# Designing a Nanobody Against Topology Modulation Protein

The target is topology modulation protein from *Mammaliicoccus*; the binder is a nanobody, and each chain is numbered from its first residue.

Target sequence: MKQRIMVIGCPGSGKSTLSNKLHNNLGIPLYHLDEIKWQNSNKTIDSETFEEILKNIIQLDEWIIDGNYNSTLELRMKKADIVIWLNYSRAICIFRVFKRFLQSFYRKSEGGNPKRVSWSFIKFVWNFKDNHDKRLLDLKDKYSNQNEWIILKSKYDTKLFCDKLQES

Starting binder sequence: QVQLQESGGGLVQAGGSLRLSCAASGSNRLVLKFGWYRQAPGKLRELVAAIKNAKIIFYADSVKGRFTISRDNAKNTVYLQMNSLKAEDTAVYYCNAHGLNFKTDSDYWGQGTQVTVSS

Computed backbone of the complex, before any changes:
């Protein structure tokens, strides 16, 4: 069956891992917003071009799009059949950002990654999640009769969902 | 919600062939797989064949080598090609879609199509 699926969640929540499992099990084309936005390691496309590419993708009969990009959430949600939200706690999201920083430090990170995790950045992530979640809930209320929401509140919930997805 | 419409049933002589079609519509639920079930009078409904995406995942032993499940994604249609039909294949055939919500599984069913195999 042709389906249009959004995958959203905080950085480091495992959106790409889940999106790949959806693609592999359903055979639906997968689009990563970060890969569209970043044409190469050092260059992003402008917002108008990014929106044009996205508008062409969402007109297709089937797609999996992973990524947040708040400015385009409603464009995707108007066409989506299913919204999968990796809604982990704020503390988990901050921990995963910090863990990725430590892993980058110990595993000799490549250039171009953020070099430091500051208290200001942690406060930014904390406050961003409140505003992002509120917007998502408002959009959910607006489009709830058009799309099905699957809200995964922990890594355990996500594992159970993936296990069911992979069952034959 | 997911809606399924079967077609292609009818009366056929033993040794003959039929192709059942199941047109799927609606999309407010994550659909994982499609299947064909059948129910003969006085018997329980049994799974005949199942497909997940383009991969065939099940055939009942009684139909292996005679029946083929397939899917046309462009037409949102699932097929059951039934060859070398036997009287014991006489049943109402049902199309099924299995959907996943995180906390619940749901099955969607067509109304069924009668297949009758005469000698």
């Amino acid at each position: 069956m042709k389906q249009r699926i959004m995958v959203i969640g905080c950085p480091g929540s495992g959106k790409s891992t889940l999106s790949n499992k959806l693609h592999n099990n359903l055979g639906i084309p997968l689009y990563h917003l970060d890969e569209i936005k970043w044409q190469n390691s050092n260059k992003t496309i402008d917002s108008e071009t990014f929106e044009e590419i996205l508008k062409n993708i969402i007109q297709l009969d089937e797609w999996i799009i992973d990524g947040n990009y708040n400015s385009t959430l409603e464009l995707r949600m108007k066409k989506a059949d299913i919204v999968i939200w990796l809604n982990y706690s704020r503390a988990i999201c901050i921990f995963r950002v910090f863990k990725r920083f430590l892993q980058s430090f110990y595993r000799k990170s490549e250039g171009g990654n953020p070099k430091r995790v500051s208290w200001s950045f942690i406060k930014f992530v904390w406050n961003f999640k409140d505003n992002h979640d509120k917007r998502l809930l408002d959009l959910k209320d607006k489009y709830s009769n058009q799309n099905e929401w699957i809200i995964l509140k922990s890594k355990y919930d996500t594992k159970l969902f993936c296990d069911k997805l992979q069952e034959s | 919600q997911v809606q399924l419409q079967e077609s292609g049933g009818g009366l056929v002589q033993a040794g003959g062939s039929l192709r059942l079609s199941c047109a799927a519509s609606g999309s407010n639920r994550l659909v994982l797989k499609f299947g064909w079930y059948r129910q003969a009078p006085g018997k329980l409904r049994e799974l005949v064949a199942a497909i997940k995406n383009a991969k065939i995942i099940f055939y009942a032993d009684s139909v292996k080598g005679r029946f083929t499940i397939s899917r046309d994604n462009a037409k949102n249609t699932v097929y059951l090609q039934m060859n070398s039909l036997k009287a014991e294949d006489t049943a109402v055939y049902y199309c099924n879609a299995h959907g996943l919500n995180f906390k619940t599984d749901s099955d969607y069913w067509g109304q069924g199509t009668q297949v009758t195999v005469s000698s």

Every structure below, and every rise, fall or tie in binding, is a computed estimate and not a measurement.

## L32->I and F102->T

Two replacements come together. In CDR1, the binder's L32 rests against the target's L165. In CDR3, the binder's F102 lies over the target's L152 and D157.

L32->I with F102->T — predicted call: better. Both are carried forward into the new parent.

I32 keeps L165 and adds the target's L26. T102 gives up the ring's contacts and hydrogen-bonds to the backbone of the target's I151. A plausible reason is that a small polar side chain suits this edge, where exposed backbone is within reach, though the pair is not separated here.

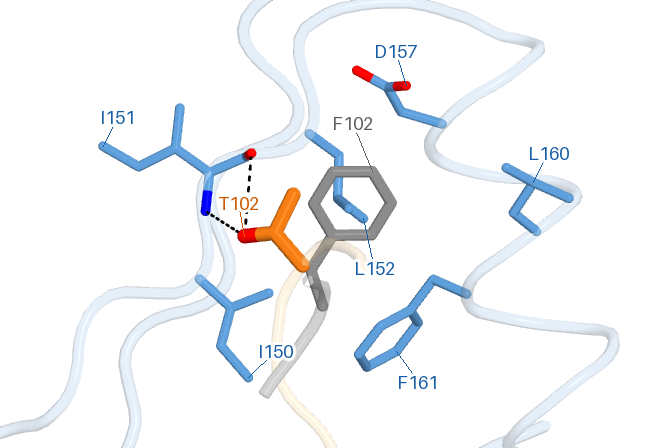
F102->T in close-up, with the old side chain gray, the new one orange and target residues including I151, L152 and D157 blue. In every panel, a dashed line is a polar contact in that particular model; the text goes by what most predictions agree on, which may be fewer bonds.

## N28->W and L100->Q

The binder's N28, in CDR1, sits by the target's polar Q146 and N147. Its L100, in CDR3, lies against the target's F161, K164 and L165. This step replaces both.

Carrying N28->W and L100->Q, the binder is, in relation to the parent, predicted to be badly impaired in binding. The parent stays.

The model cannot settle on a placement for this variant, so there are no new contacts to read. Glutamine is a polar stand-in for an oily side chain facing F161 and L165, which may be part of the trouble; W28 could contribute too.

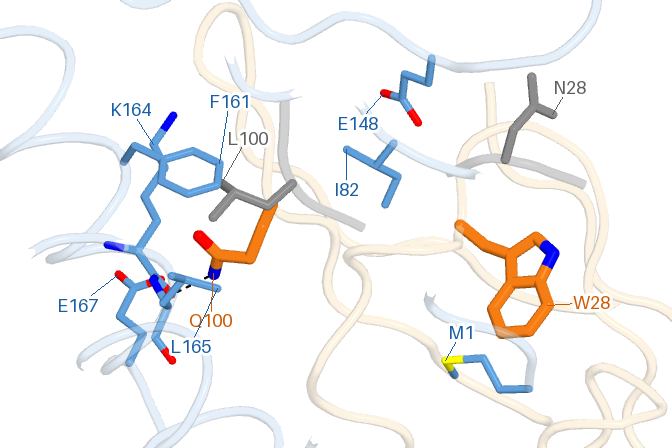
L100->Q and N28->W in close-up, with target residues including E148, F161, K164 and L165.

## I57->L, L100->Y, N101->Y and D105->E

Four binder positions change. I57, in CDR2, touches the target's S168. The other three are in CDR3: L100 covers F161, K164 and L165 of the target, N101 hydrogen-bonds to its E148, and D105 forms a salt bridge with its K164.

In silico, this set of four should lower affinity for the target by a large margin. None is kept.

Again the model offers no trustworthy pose. D105->E preserves the negative charge, so loss of charge is not an obvious explanation. Beyond that, the contacts cannot say which replacement does the harm.

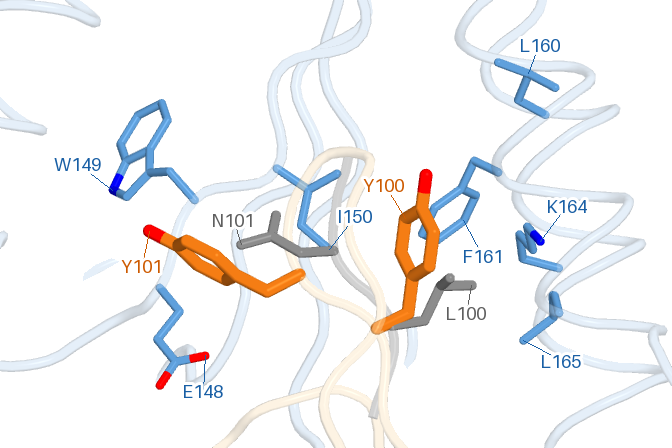
L100->Y and N101->Y in close-up, with target residues including E148, I150, F161 and L165.

## V31->R, F34->W and K103->Y

The binder's V31 and F34, both in CDR1, lie against the target's M1, and V31 also makes a backbone hydrogen bond to the target's Q3. In CDR3, K103 pairs its charge with the target's D157. All three are replaced.

Predicted binding strength for the V31->R, F34->W, K103->Y variant seems far lower than for the parent, which remains in place.

No reliable arrangement of the complex emerges. One possible reason is that arginine puts a long, charged side chain where a compact, oily one met M1, but the three changes are not separated.

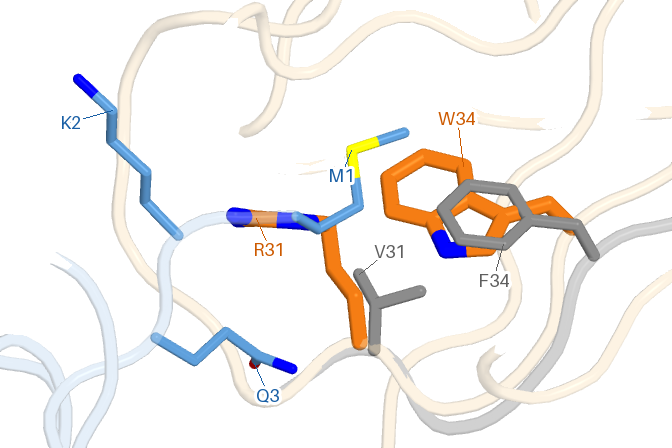
V31->R and F34->W in close-up, with the target's M1, K2 and Q3.

## N28->P, H98->K and D105->T

The binder's N28 is still beside the target's Q146 and N147. H98, in CDR3, has no lasting contact with the target. D105 holds its salt bridge to the target's K164. This step replaces all three.

Against the target, N28->P, H98->K and D105->T together make for a better binder, by prediction. All three enter the parent.

P28 now leans on the target's D81, K98 still makes no stable contact, and T105 only grazes K164. On paper a salt bridge disappears, yet the prediction improves. The contacts do not explain the gain; they suggest only that this charge pair is dispensable in this setting.

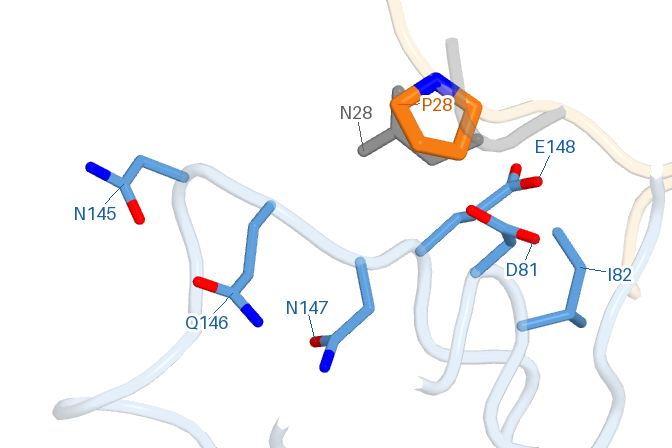
N28->P in close-up, with target residues including D81, Q146 and N147.

## P28->Y, R29->S, V31->K and T102->Y

Three replacements fall in the binder's CDR1. P28 touches the target's D81, R29 forms a salt bridge with its E148, and V31 meets M1 while its backbone bonds to Q3. The fourth is in CDR3, where T102 touches the target's L152.

Tried P28->Y, R29->S, V31->K and T102->Y; binding to the target drops sharply, per model. The parent is unchanged.

Y28 moves to E148, while S29 has only fleeting contacts. K31 touches M1 and Q3 and keeps the backbone bond. Y102 reaches I151, L152 and D157, with a hydrogen bond to D157. Meanwhile the binder's L30 loses the target's I150, and that lost oily contact may matter more than the additions.

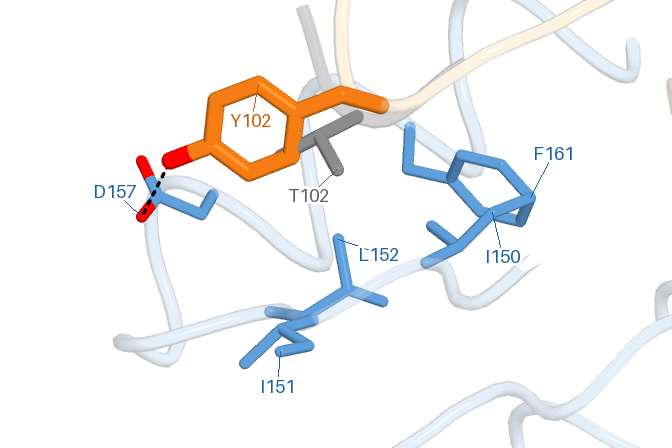
T102->Y in close-up, alongside target residues including I151, L152 and D157.

## K33->M and T102->Y

The binder's K33, in CDR1, brushes the target's S168. T102 again starts against L152 of the target. Both are replaced.

K33->M with T102->Y — predicted call: worse. Neither is carried forward.

M33 has the same faint contact as K33. Y102 again gains I151 and D157, including the hydrogen bond, and the binder's K103 now touches the target's L160. The contact list grows while predicted binding falls, so the contacts do not explain this result.

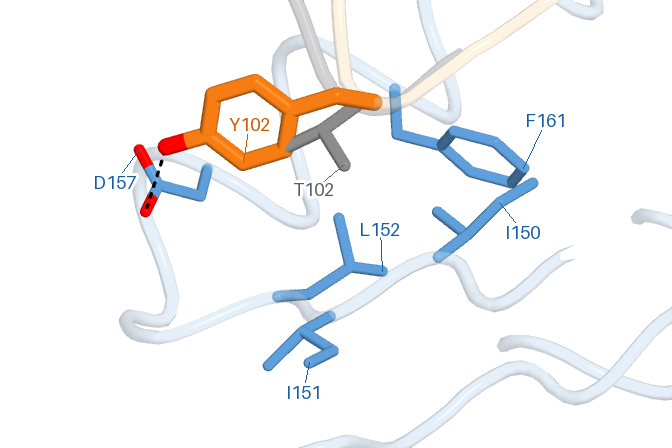
T102->Y in close-up within this pair, with target residues including I150, L152 and D157.

## P28->F, L30->F, F34->W and L100->Y

Four binder side chains become larger aromatics. P28 touches the target's D81; L30 nestles among I82, I150 and F161 and makes a backbone hydrogen bond to E148; F34 meets M1; L100 covers F161, K164 and L165.

Carrying these four replacements, the binder is, in relation to the parent, predicted to be much impaired in binding. The parent stays.

The model finds no dependable pose. Added bulk among closely placed oily residues is a reasonable suspect, but four simultaneous changes leave the blame unassigned.

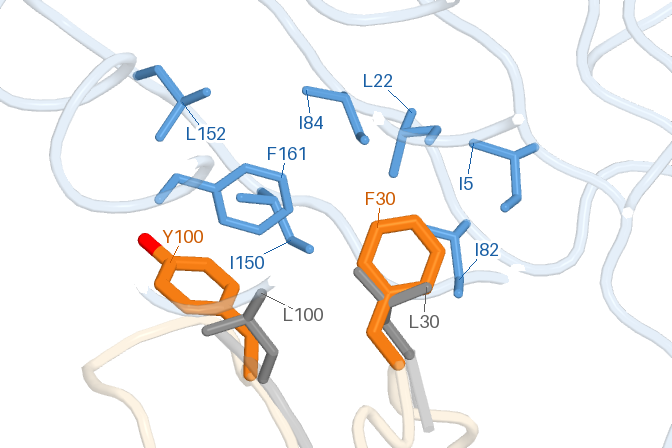
L30->F and L100->Y in close-up, with target residues including I82, I150, L152 and F161.

## R29->T, K33->R, N101->Y and K103->T

In the binder's CDR1, R29 has its salt bridge to the target's E148 and K33 grazes S168. In CDR3, N101 has marginal contact with E148, I150 and F161, and K103 has little more with K164. All four are replaced.

In silico, R29->T, K33->R, N101->Y and K103->T together should raise affinity for the target. The parent takes on all four.

T29 keeps only slight contacts, but R33 settles on S168, Y101 covers E148 and I150, and T103 meets D157 and L160. The binder's P28 also gains N147. Tyrosine's broad aromatic surface may help by covering I150, offsetting the lost salt bridge, although the group is not dissected.

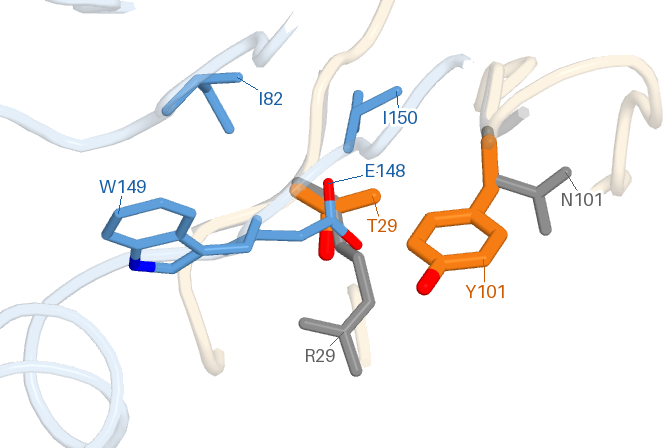
R29->T and N101->Y in close-up, with the target's I82, E148, W149 and I150.

## F34->M

One replacement, in CDR1: the binder's F34 now has only a light touch on the target's M1.

Predicted binding strength for the F34->M variant seems level with the parent's. The replacement is not adopted.

M34 makes no lasting contact, while the neighboring V31 picks up M1. The likely reason for the tie is that F34 contributes little here, so there is little to lose.

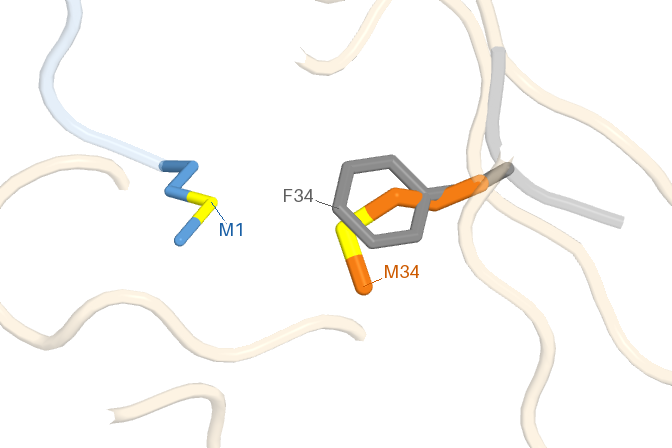
F34->M in close-up, beside the target's M1.

## L100->Y

The binder's L100 is replaced alone. In the parent it lies against the target's F161, K164 and L165.

Against the target, L100->Y makes for a much worse binder, by prediction. Leucine stays.

Y100 keeps F161 and K164 and adds I150, but loses L165. The surroundings shift too: L30 loses its backbone hydrogen bond to E148, I32 loses L26, and Y101 loses I150, while N53 gains a hydrogen bond to the backbone of G27. Tyrosine's larger, partly polar side chain probably disturbs the neighboring contacts.

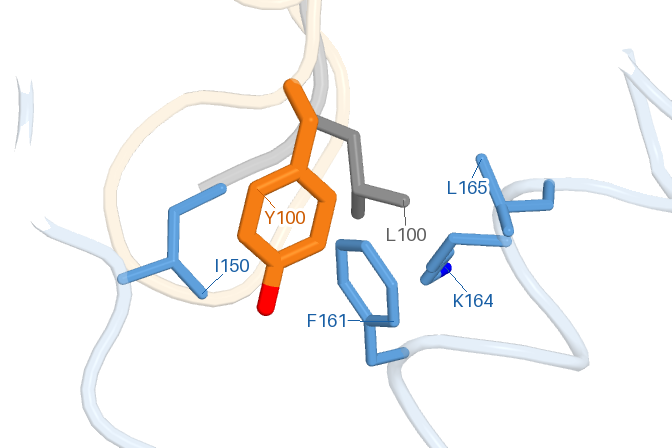
L100->Y in close-up, with the target's I150, F161, K164 and L165.

## P28->A, I32->V, L100->F and T105->I

The binder's P28 touches the target's D81 and N147; I32 touches L26 and L165; L100 covers F161, K164 and L165; T105 rests on K164. All four change.

Tried P28->A, I32->V, L100->F and T105->I; binding to the target drops, per model. The parent is kept.

A28 loses N147, while the other three new residues keep their predecessors' partners. K52 gains N25, and T102 and T103 gain backbone hydrogen bonds to E148 and K164. Against that, hydrogen bonds vanish from L30 to E148, N53 to L26 and N73 to E62. Phenylalanine's extra size may disturb its surroundings, but this group cannot prove it.

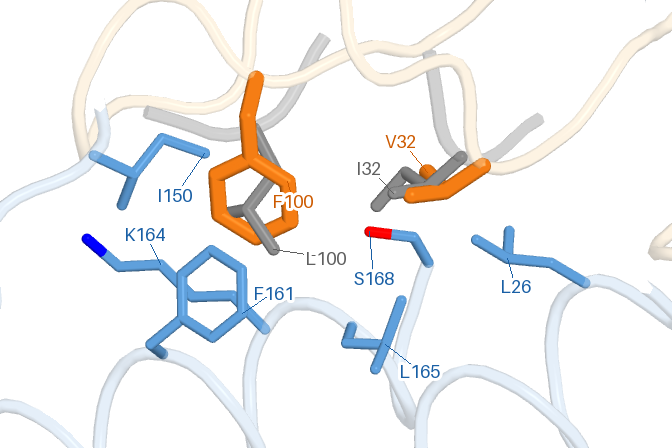
L100->F and I32->V in close-up, with target residues including L26, F161, K164 and L165.

## K55->D

The binder's K55, in CDR2, has no stable contact with the target. It is replaced alone, turning a positive charge negative.

K55->D — predicted call: better. D55 joins the parent.

D55 makes no stable contact either. Nearby, K52 gains N25, and N53 exchanges its hydrogen bond to the backbone of L26 for bonds to the backbones of N24 and N25. R71 loses its bond to the backbone of M1. The charge reversal may act indirectly through these neighbors, but the contacts do not settle how.

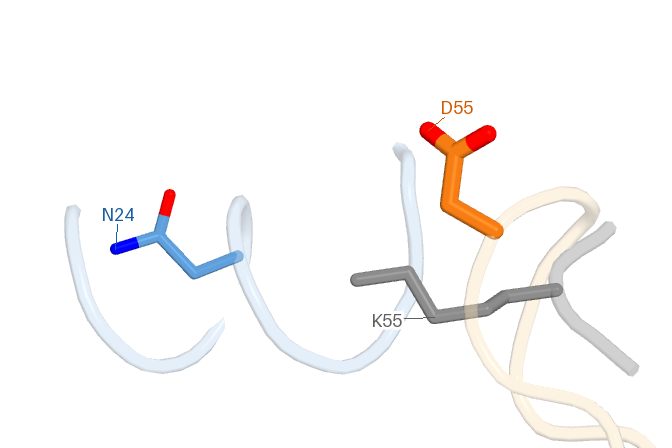
K55->D in close-up, near the target's N24.

## P28->S, V31->Y, L100->Y and T102->I

The binder's P28 touches the target's D81 and N147, V31 makes its backbone bond to Q3, L100 covers F161, K164 and L165, and T102 touches L152. All four are replaced.

Carrying this set, the binder is, in relation to the parent, predicted to be severely impaired in binding. Nothing is carried forward.

S28 keeps only D81. Y31 adds M1 and Q3 side-chain contacts and retains the backbone bond, and R71 gains a salt bridge to E62. But I102 loses its hold, Y100 trades L165 for I150, L30 loses its bond to E148, I32 loses L26, and K52 loses N25. Since L100->Y alone is already predicted to be very harmful, it probably accounts for much of the fall.

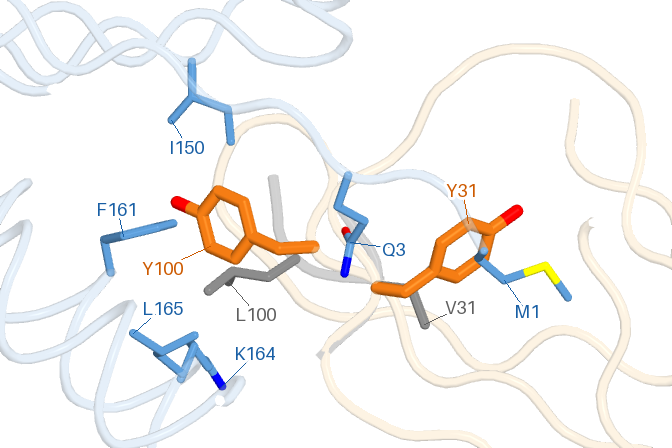
L100->Y and V31->Y in close-up, with target residues including M1, Q3, F161 and L165.

## I32->V

The binder's I32, touching the target's L26 and L165, is replaced alone.

In silico, I32->V should not alter affinity for the target. The parent keeps isoleucine.

V32 holds both partners and adds S168. K52 also reaches S168 but loses its hydrogen bond to the backbone of E167. Valine and isoleucine are both compact and oily, which plausibly explains the tie.

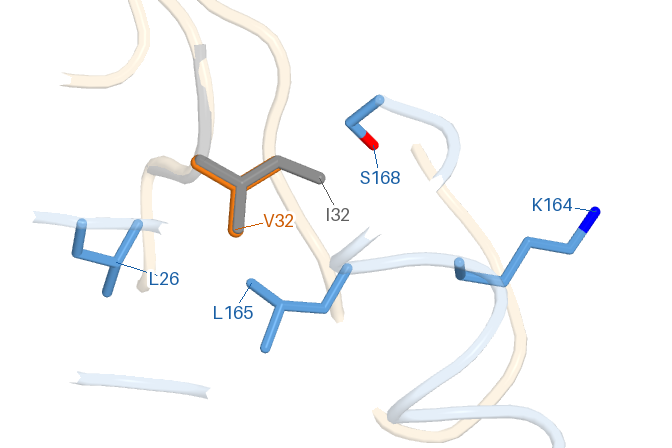
I32->V in close-up, with the target's L26, K164, L165 and S168.

## L30->S

The binder's L30 is replaced alone. It sits among the target's I82, I150 and F161, with a backbone hydrogen bond to E148.

Predicted binding strength for the L30->S variant seems far lower than for the parent. Leucine remains.

The model no longer places the complex with confidence. Serine is small and polar, so it probably cannot supply the oily surface that these three residues favor.

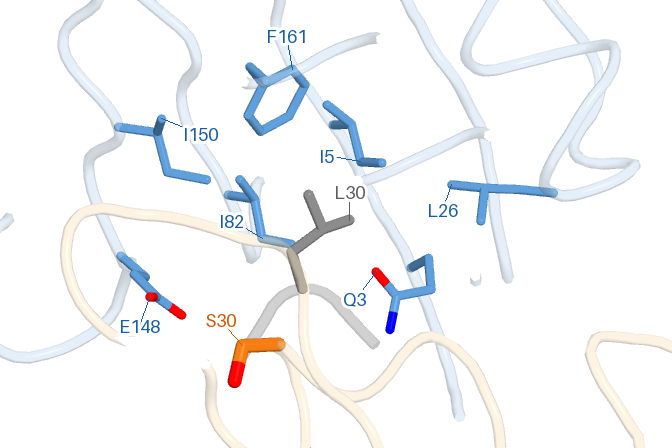
L30->S in close-up, with target residues including I82, E148, I150 and F161.

## L100->Q

The binder's L100 is again replaced alone, from its place against the target's F161, K164 and L165.

Against the target, L100->Q makes for a worse binder, by prediction. The parent stands.

Q100 keeps F161 and hydrogen-bonds to the backbone of L165. However, L30 loses its backbone bond to E148, and Y101 loses both E148 and I150. A polar side chain is likely a poor match for this oily patch, and one new hydrogen bond does not make up the difference.

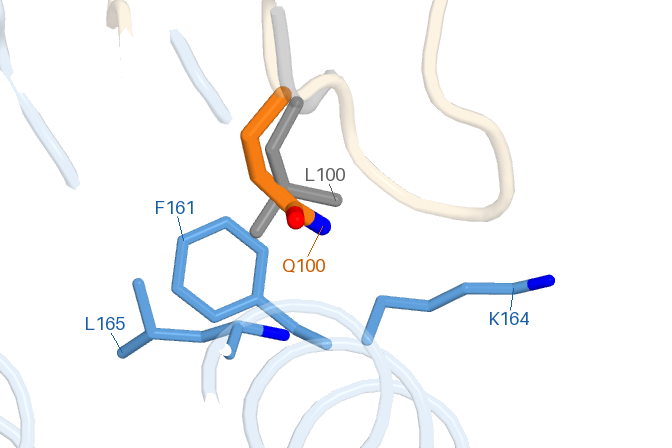
L100->Q in close-up, with the target's F161, K164 and L165.

## The resulting design

The best design is the parent that emerges from K55->D. It is predicted to bind far better than the starting nanobody, and its modelled interface is confident.

Final binder sequence: QVQLQESGGGLVQAGGSLRLSCAASGSPTLVIRFGWYRQAPGKLRELVAAIKNADIIFYADSVKGRFTISRDNAKNTVYLQMNSLKAEDTAVYYCNAKGLYTTTTSDYWGQGTQVTVSS

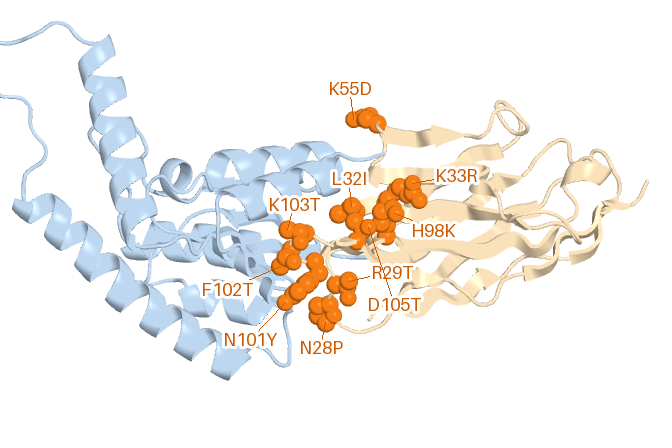
The whole final complex, with the target pale blue, the binder pale orange and the side chains that differ from the start shown as orange spheres.

## What this target wants from a binder

The predictions favor an oily core made by the binder's L30 and L100. L30 faces the target's I82, I150 and F161; serine there is predicted to be very damaging, and phenylalanine appears only in a failing group. L100 faces F161, K164 and L165. Tyrosine and glutamine each lower predicted binding when tested alone, and phenylalanine fares poorly in company. Leucine is the safest choice at both.

Position 32 wants a compact oily residue near L26 and L165, and isoleucine and valine look equivalent. At 31, valine is favored: arginine, lysine and tyrosine occur only in losing groups, so the case against each is suggestive.

Around this core, the predictions favor tyrosine at 101, over E148 and I150, though it also appears in one failing group. Small threonines serve at 102, 103 and 105. Tyrosine at 102 twice accompanies a loss despite extra contacts, a warning against judging a design by contacts alone. Proline at 28 is favored over the aromatic and small alternatives, all tried only in groups.

In CDR2, K52 and N53 supply polar side chains that hydrogen-bond around N24, N25, L165 and E167; neither is varied, so their importance is inferred. Aspartate at 55 is supported by a test of its own, even without direct contact. The salt bridges from R29 to E148 and D105 to K164 appear dispensable, since groups that remove them improve. Position 34 tolerates methionine.

What to avoid, then, is polarity or misplaced bulk in the oily core, and trust in any added contact that costs the neighbors theirs.